# Side-chain edits in a nanobody directed at a MazG-like domain

The target was an NTP pyrophosphohydrolase MazG-like domain-containing protein.

Target sequence: MNTLDQLVKAVEQWSIDKDLHNGNSDRQALKFYEEAGEVASALSRGQMDALKDGIGDTVVTLIILAQQHDMTLQECLQYAYDEIKGRKGKTINGTFIKEADLKE

Starting nanobody, numbered sequentially like the target: QVQLQESGGGLVQAGGSLRLSCAASERISSLGAVGWFRQGPGKEREFAAAIMILLDVTYYADSVKGRFTISRDNDKNTVYLQMNSLKPDDTAVYYCAARRRGEGGQVYKEESYSYWGQGTQVTVSS

Here is the predicted structure of the unmutated complex.
């Protein structure tokens, strides 16, 4: 079983080997939307193997997109986490609602 | 603003070698990519070589593969283009180009680079 770090590095190397890291990022963004759509399709049809595949493929597209912009998935995730780790609010009916949106 | 200054151009006989330098006003580690483009007499500017800094991956135009090598020295904030087995067709003004991290784009395209040097002349005599 590979660690997450090992898997990300393996995908990065695979992308380099296939010359995907130097690809067109607009087209890579379209690929991301395609994979996100496959996740939604798997959910609507209750297809759990397809869901696992779609989640993985979506992450792969994001790793490649980051490479195309001279970034790592790790730094992008760190940037996002630094913002959310101090975010206040609560979950109502399965949806996180920010503190600013809770009053009234 | 990133400022780039090329040096190392000159006159050389066919079969000879030259090493171009591109000194950057910022640390190389802050750049996304550095590329070399060249413009021969009466020709449009074309891609020669590039390095994606974070990934440490190099690219070469087919016309220079095996003869040119791009490298960098982070301590000197400089990127090099070692040109071996030079041919008269390599005669051109060579430009260094760079982009910051996050800008992106395919490294062989001129529009992928926001910062350009003034160029250095390389002349290869037969």
């Amino acid at each position: 079983m590979n660690t997450l770090d090992q898997l990300v590095k393996a995908v990065e190397q695979w992308s380099i080997d296939k010359d995907l890291h130097n690809g067109n990022s607009d087209r890579q963004a379209l690929k991301f939307y395609e994979e996100a759509g496959e996740v939604a399709s798997a959910l609507s049809r209750g297809q759990m193997d397809a869901l696992k595949d779609g989640i993985g493929d979506t992450v792969v597209t994001l790793i490649i997109l980051a490479q195309q912009h001279d970034m790592t998935l790790q730094e992008c995730l760190q940037y996002a986490y630094d913002e959310i780790k101090g975010r206040k609010g609560k979950t109502i009916n399965g949806t996180f609602i920010k503190e600013a949106d809770l009053k009234e | 603003q990133v400022q780039l200054q090329e040096s190392g151009g000159g006159l050389v006989q066919a079969g000879g070698s030259l090493r171009l330098s591109c000194a950057a006003s910022e640390r190389i580690s802050s750049l996304g990519a550095v590329g070399w483009f060249r413009q021969g007499p009466g020709k449009e500017r074309e891609f020669a070589a590039a390095i994606m800094i974070l990934l440490d991956v190099t690219y070469y135009a087919d016309s220079v593969k095996g003869r040119f090598t791009i490298s960098r020295d982070n301590d000197k904030n400089t990127v090099y283009l070692q040109m071996n087995s030079l041919k008269p067709d390599d005669t051109a003004v060579y430009y260094c180009a760079a982009r910051r991290r996050g800008e992106g784009g395919q490294v062989y395209k001129e529009e992928s680079y926001s910062y350009w040097g003034q160029g250095t002349q390389v002349t290869v005599s037969s």

All structures and outcomes described here were computed, and none was measured.

## Round 1: R101->F

The predicted effect of R101->F, in the binder's CDR3, was to reduce binding sharply. Arginine had formed a salt bridge with target E75, lain against D70 and hydrogen-bonded to its backbone. Phenylalanine offered this acidic patch neither charge nor a side-chain donor, and the variant could not be placed reliably.

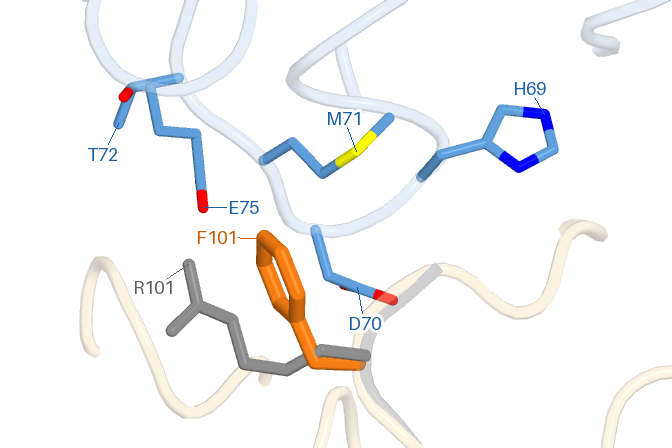
R101->F overlaid on the earlier pose near D70 and E75, with the old side chain gray, the new one orange and target residues blue. Dashes in these pictures mark polar contacts in a single prediction; only those that persist from model to model count as bonds in the text.

## Round 2: G32->N

The binder with G32->N in CDR1 was predicted to fall far short of the parent sequence, the best design so far. Glycine had only grazed target D70, and asparagine left the binding mode uncertain. There may have been no room for a side chain, or the loop may have needed glycine's backbone freedom.

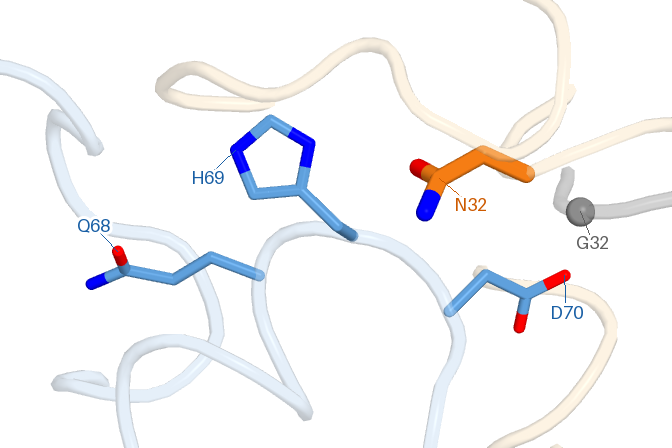
G32->N beside target Q68, H69 and D70.

## Round 3: Y59->F

The Y59->F variant, edited in CDR2, showed better predicted binding and became the parent sequence. Phenylalanine gave up tyrosine's hydrogen bonds to target D19 and H21 but still rested against H21 and N22. The ring apparently mattered more than the hydroxyl, whose bonds may not have repaid the cost of shedding water.

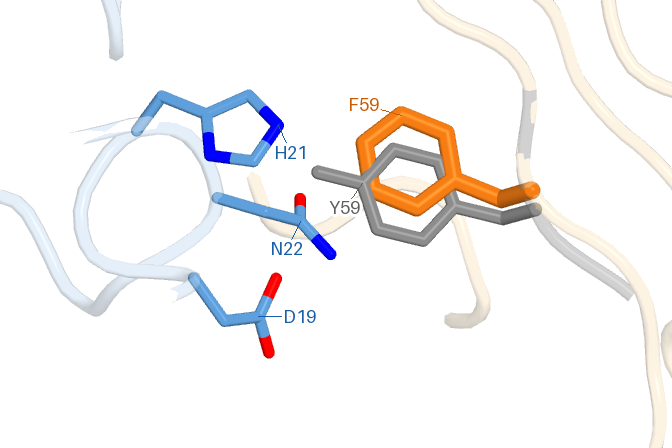
Y59->F beside target D19, H21 and N22.

## Round 4: G102->H

For the G102->H variant, modelled binding deteriorated. Histidine preserved this CDR3 position's backbone hydrogen bonding to target H69 and added contact with M71. The contacts therefore did not explain the loss, although strain in a loop suited to glycine was possible.

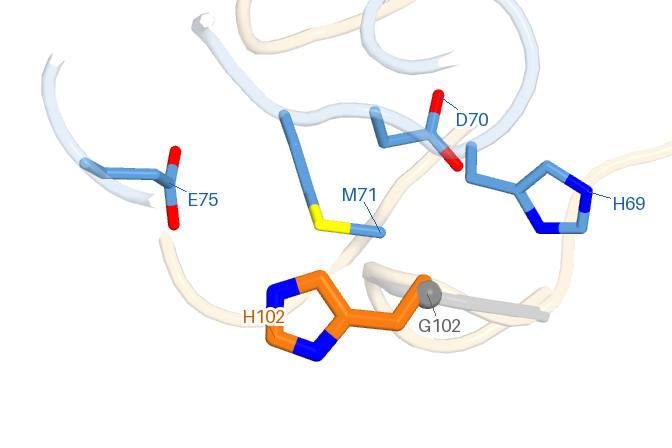
G102->H near target H69 and M71.

## Round 5: R101->F

Were R101->F adopted alongside F59, the target was expected to be held far more weakly. No dependable complex emerged without the arginine's links to target D70 and E75.

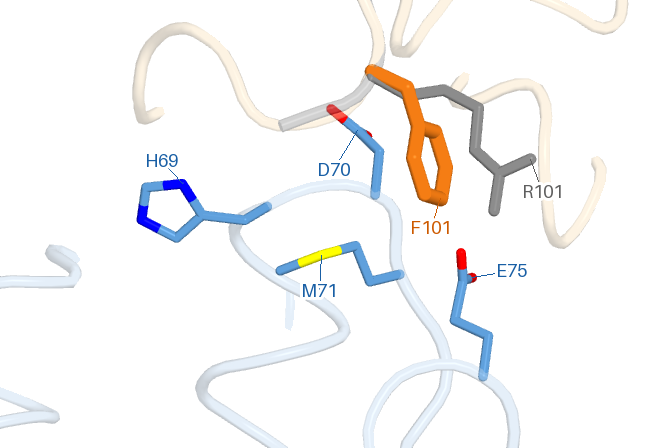
R101->F superimposed on the earlier pose near target D70 and E75.

## Round 6: R101->N

What R101->N did to predicted binding was to weaken it greatly, leaving the pose unresolved. Asparagine can donate hydrogen bonds, but it is short and neutral. Polarity alone thus seemed insufficient to replace arginine's reach and charge at target D70 and E75.

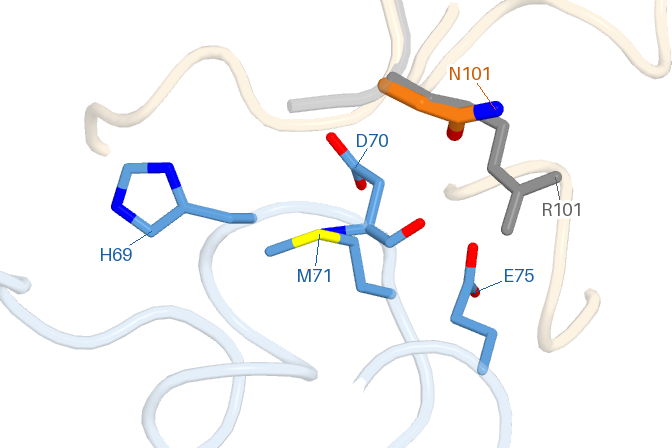
R101->N laid onto the earlier pose beside target D70 and E75.

## Round 7: F59->Q

The binder with F59->Q underperformed the parent sequence in prediction. Glutamine hydrogen-bonded to target N22 but lost the ring's packing against H21 and N22, and binder V107 also ceased to rest on N22. As in round 3, aromatic contact appeared more valuable here than hydrogen bonding.

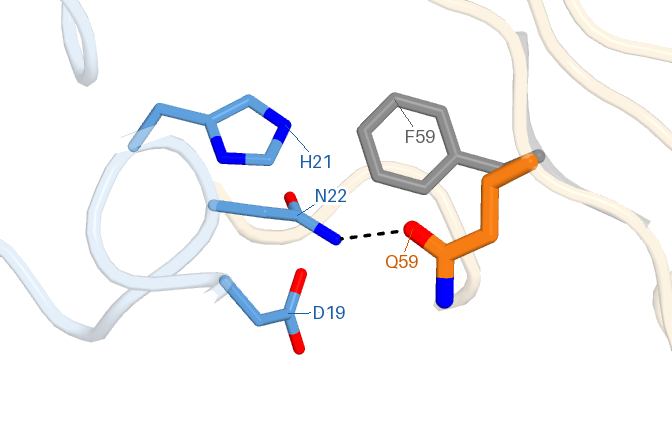
F59->Q near target H21 and N22.

## Round 8: M52->Y

The M52->Y variant showed much poorer predicted binding and no trustworthy pose. This CDR2 methionine had only brushed target H21, Q67 and D70. A rigid, bulky ring perhaps could not fit where a flexible chain had.

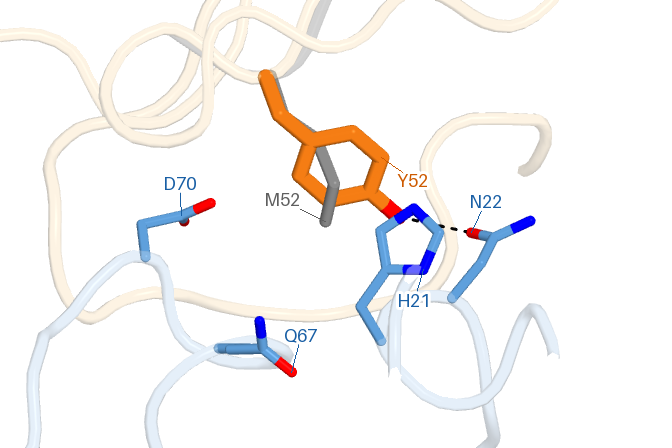
M52->Y among target H21, N22, Q67 and D70.

## Round 9: G102->A

With G102->A, computed binding deteriorated severely. Glycine's backbone had been hydrogen-bonded to target H69, whereas the alanine variant had no credible placement. Since the larger histidine had done less harm, bulk alone was not the explanation. The loop may have preferred a conformation most accessible to glycine.

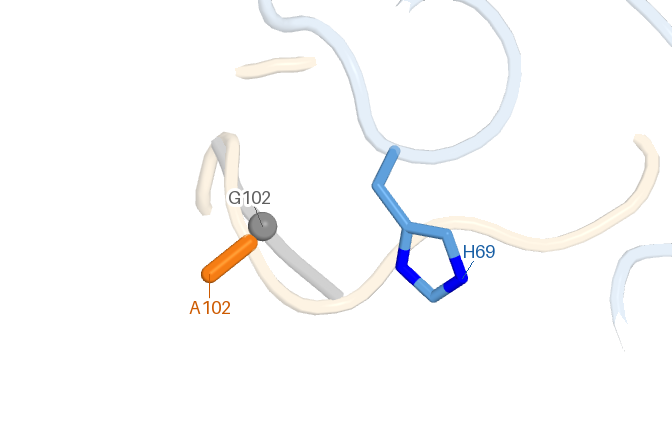
G102->A beside target H69.

## Round 10: V57->T

Adopting V57->T in CDR2 was predicted to tighten the hold on the target, and the edit joined F59 in the parent sequence. Threonine retained valine's contact with target I16 and gained both packing and a hydrogen bond with H21. Its similar branched shape probably let it add a hydroxyl without sacrificing the existing fit.

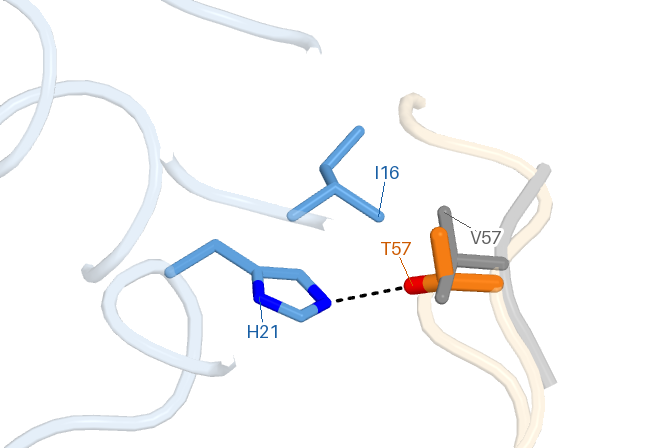
V57->T beside target I16 and H21.

## Round 11: R101->F

The effect of R101->F on the T57-bearing parent sequence was a steep fall in predicted binding. The pose was again indeterminate, suggesting that the added bond to target H21 could not offset losing arginine's grip on D70 and E75.

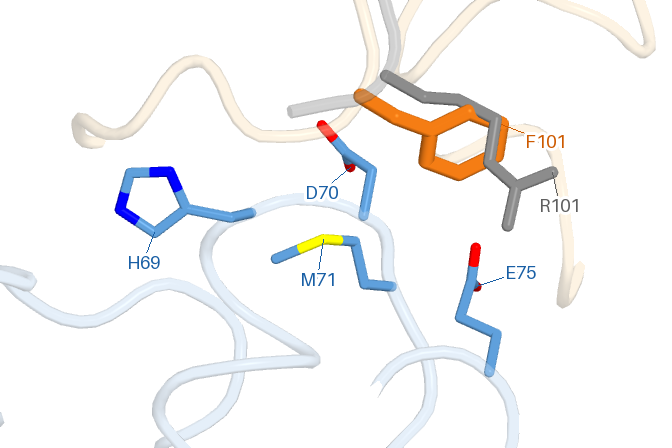
R101->F overlaid on the earlier pose at target D70 and E75.

## Round 12: Q106->K

The binder with Q106->K in CDR3 was predicted to trail the parent sequence by a wide margin. Glutamine had hydrogen-bonded to the backbone of target N22 and nestled against N22 and G23, whereas lysine merely skimmed N22 and N24. This uncharged stretch of loop seemed to suit a neutral amide better than a long cation.

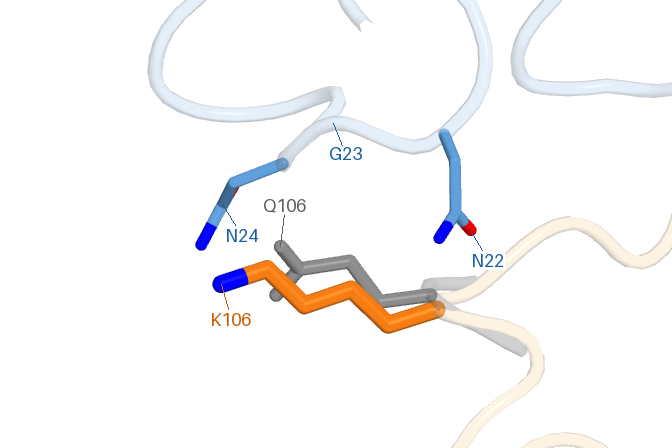
Q106->K near target N22, G23 and N24.

## Round 13: F59->Q

The F59->Q variant, now carrying T57, showed far poorer predicted binding. A hydrogen bond to target N22 again replaced the ring's contacts with H21 and N22, and binder V107 lost its packing against N22. These changes did not explain why the penalty exceeded that of round 7.

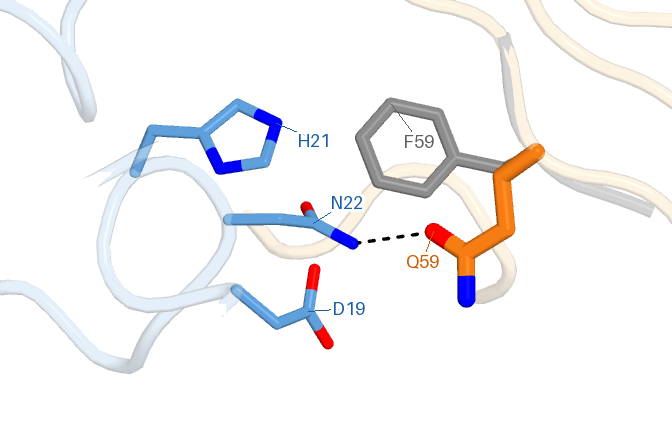
F59->Q beside target D19, H21 and N22.

## Round 14: G32->N

For G32->N in the current parent sequence, modelled binding dropped steeply, with no settled pose. Glycine's contact with target D70 had remained marginal, so its value presumably lay in its size or flexibility.

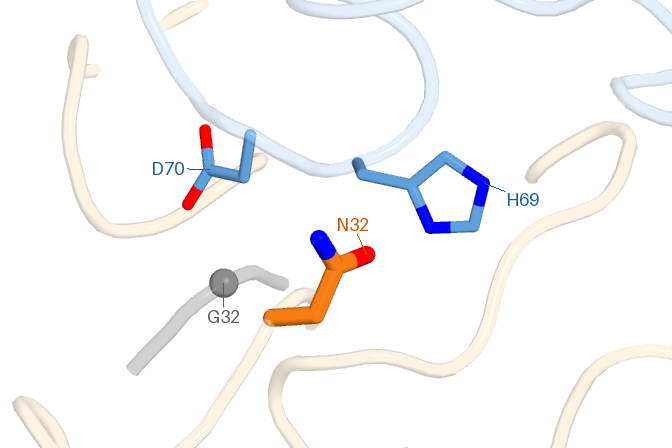
G32->N near target H69 and D70.

## Round 15: G32->F

With G32->F, the target was expected to be held much more weakly, and the complex was poorly defined. A hydrophobic ring beside target D70 thus fared as badly as a polar amide, consistent with little tolerance for either side chain's bulk.

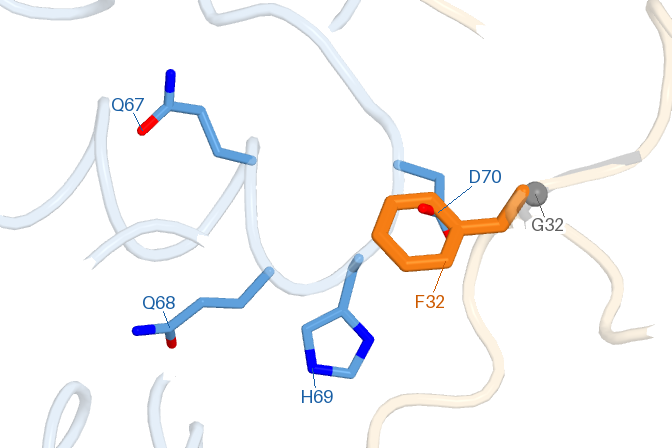
G32->F superimposed on the earlier pose near target Q67, Q68, H69 and D70.

## Round 16: L55->W

The predicted effect of L55->W in CDR2 was to improve binding, and it was carried forward with T57 and F59. Tryptophan kept leucine's contacts with target I16, H21 and Q67, extended to E12 and hydrogen-bonded to the Q67 backbone. Binder M52 also gained contact with target N22, and binder L54 with target D70. The broad indole, with its NH donor, seemed well matched to this partly polar helical surface.

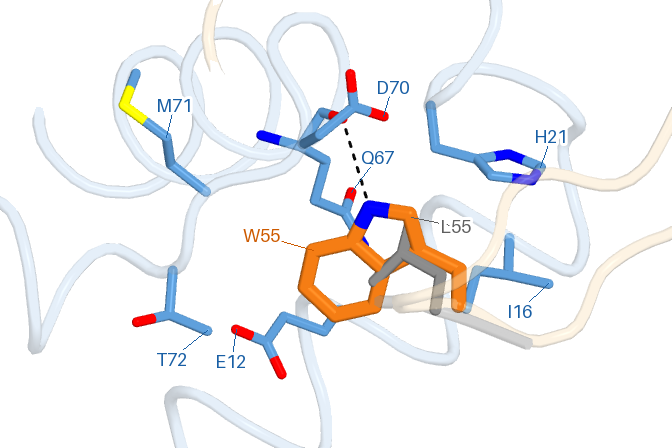
L55->W among target E12, I16, H21 and Q67.

## Round 17: R101->F

The binder with R101->F was predicted to underperform the W55-bearing parent sequence, though less severely than in earlier rounds. Phenylalanine lay against target D70, and the backbone of binder G102 gained a hydrogen bond to that residue. However, arginine's bond to the D70 backbone and its salt bridge with E75 were gone. W55 may have anchored the complex enough to soften this loss.

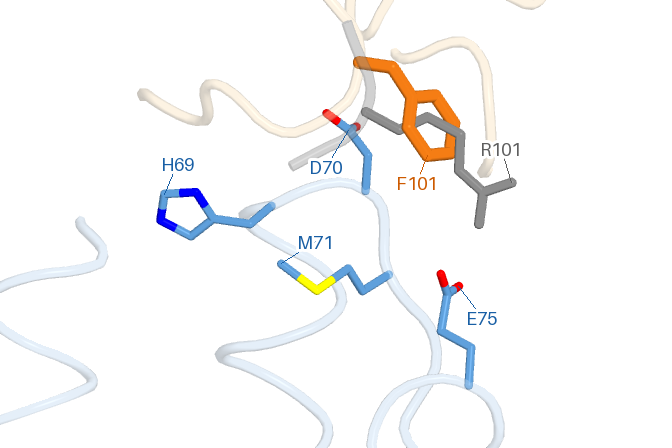
R101->F beside target D70 and E75.

## Round 18: L54->E

The L54->E variant showed much poorer predicted binding. This CDR2 leucine had rested against target D70 and M71, whereas glutamate lay against T72 instead. Binder W55 also picked up contact with T72, while binder Q106 lost contact with target N24. A carboxylate was probably repelled by D70 and was a poor partner for the nonpolar M71.

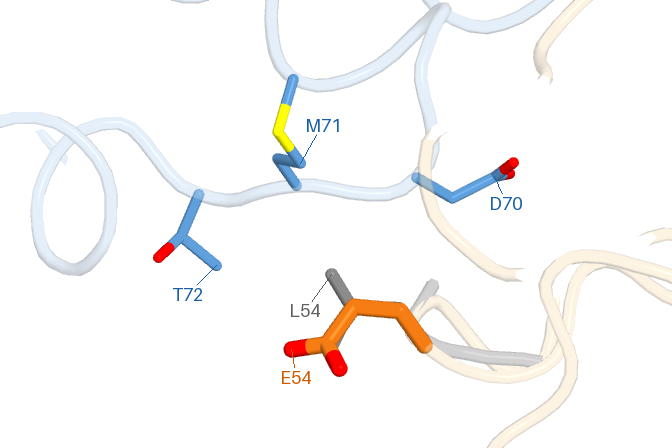
L54->E near target D70, M71 and T72.

## The final design and the target's preferences

The best design overall combined L55->W/V57->T/Y59->F and was predicted to bind far better than the starting nanobody, with a confidently modelled interface.

Final sequence: QVQLQESGGGLVQAGGSLRLSCAASERISSLGAVGWFRQGPGKEREFAAAIMILWDTTFYADSVKGRFTISRDNDKNTVYLQMNSLKPDDTAVYYCAARRRGEGGQVYKEESYSYWGQGTQVTVSS

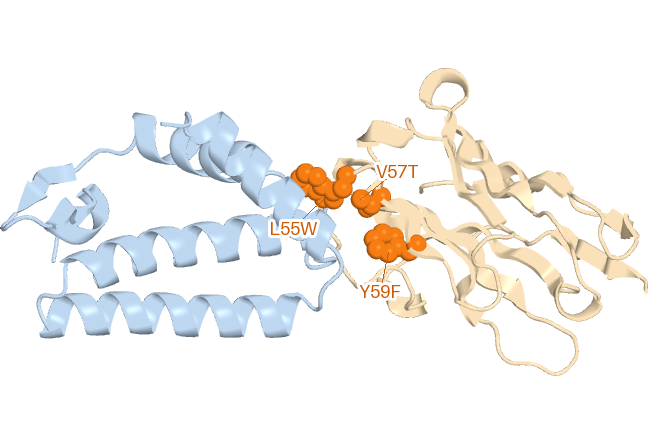
The final complex, with the target pale blue, the binder pale orange and side chains differing from the start as orange spheres.

The predictions favored close packing by CDR2 around target I16, H21 and N22. This called for a large aromatic with a donor at binder position 55, a small branched hydroxyl residue at 57 and a plain aromatic ring at 59. Flexible methionine was preferred at 52, and hydrophobic leucine at 54, against target D70 and M71.

In CDR3, they favored a long, positive side chain at 101 for target D70 and E75, glycine at 102 for backbone pairing with H69, and a neutral amide at 106 for the N22 loop. Binder R99, salt-bridged to target D70, and binder V107, against target N22, also carried the interface but were never varied.

The changes to avoid, according to the predictions, were replacing glycine at binder positions 32 or 102, removing the charge at 101 or the ring at 59, and introducing a bulky ring at 52, an acid at 54 or lysine at 106. An added hydrogen bond was favored where the existing packing survived, as at 57, but not where it displaced that packing, as at 59.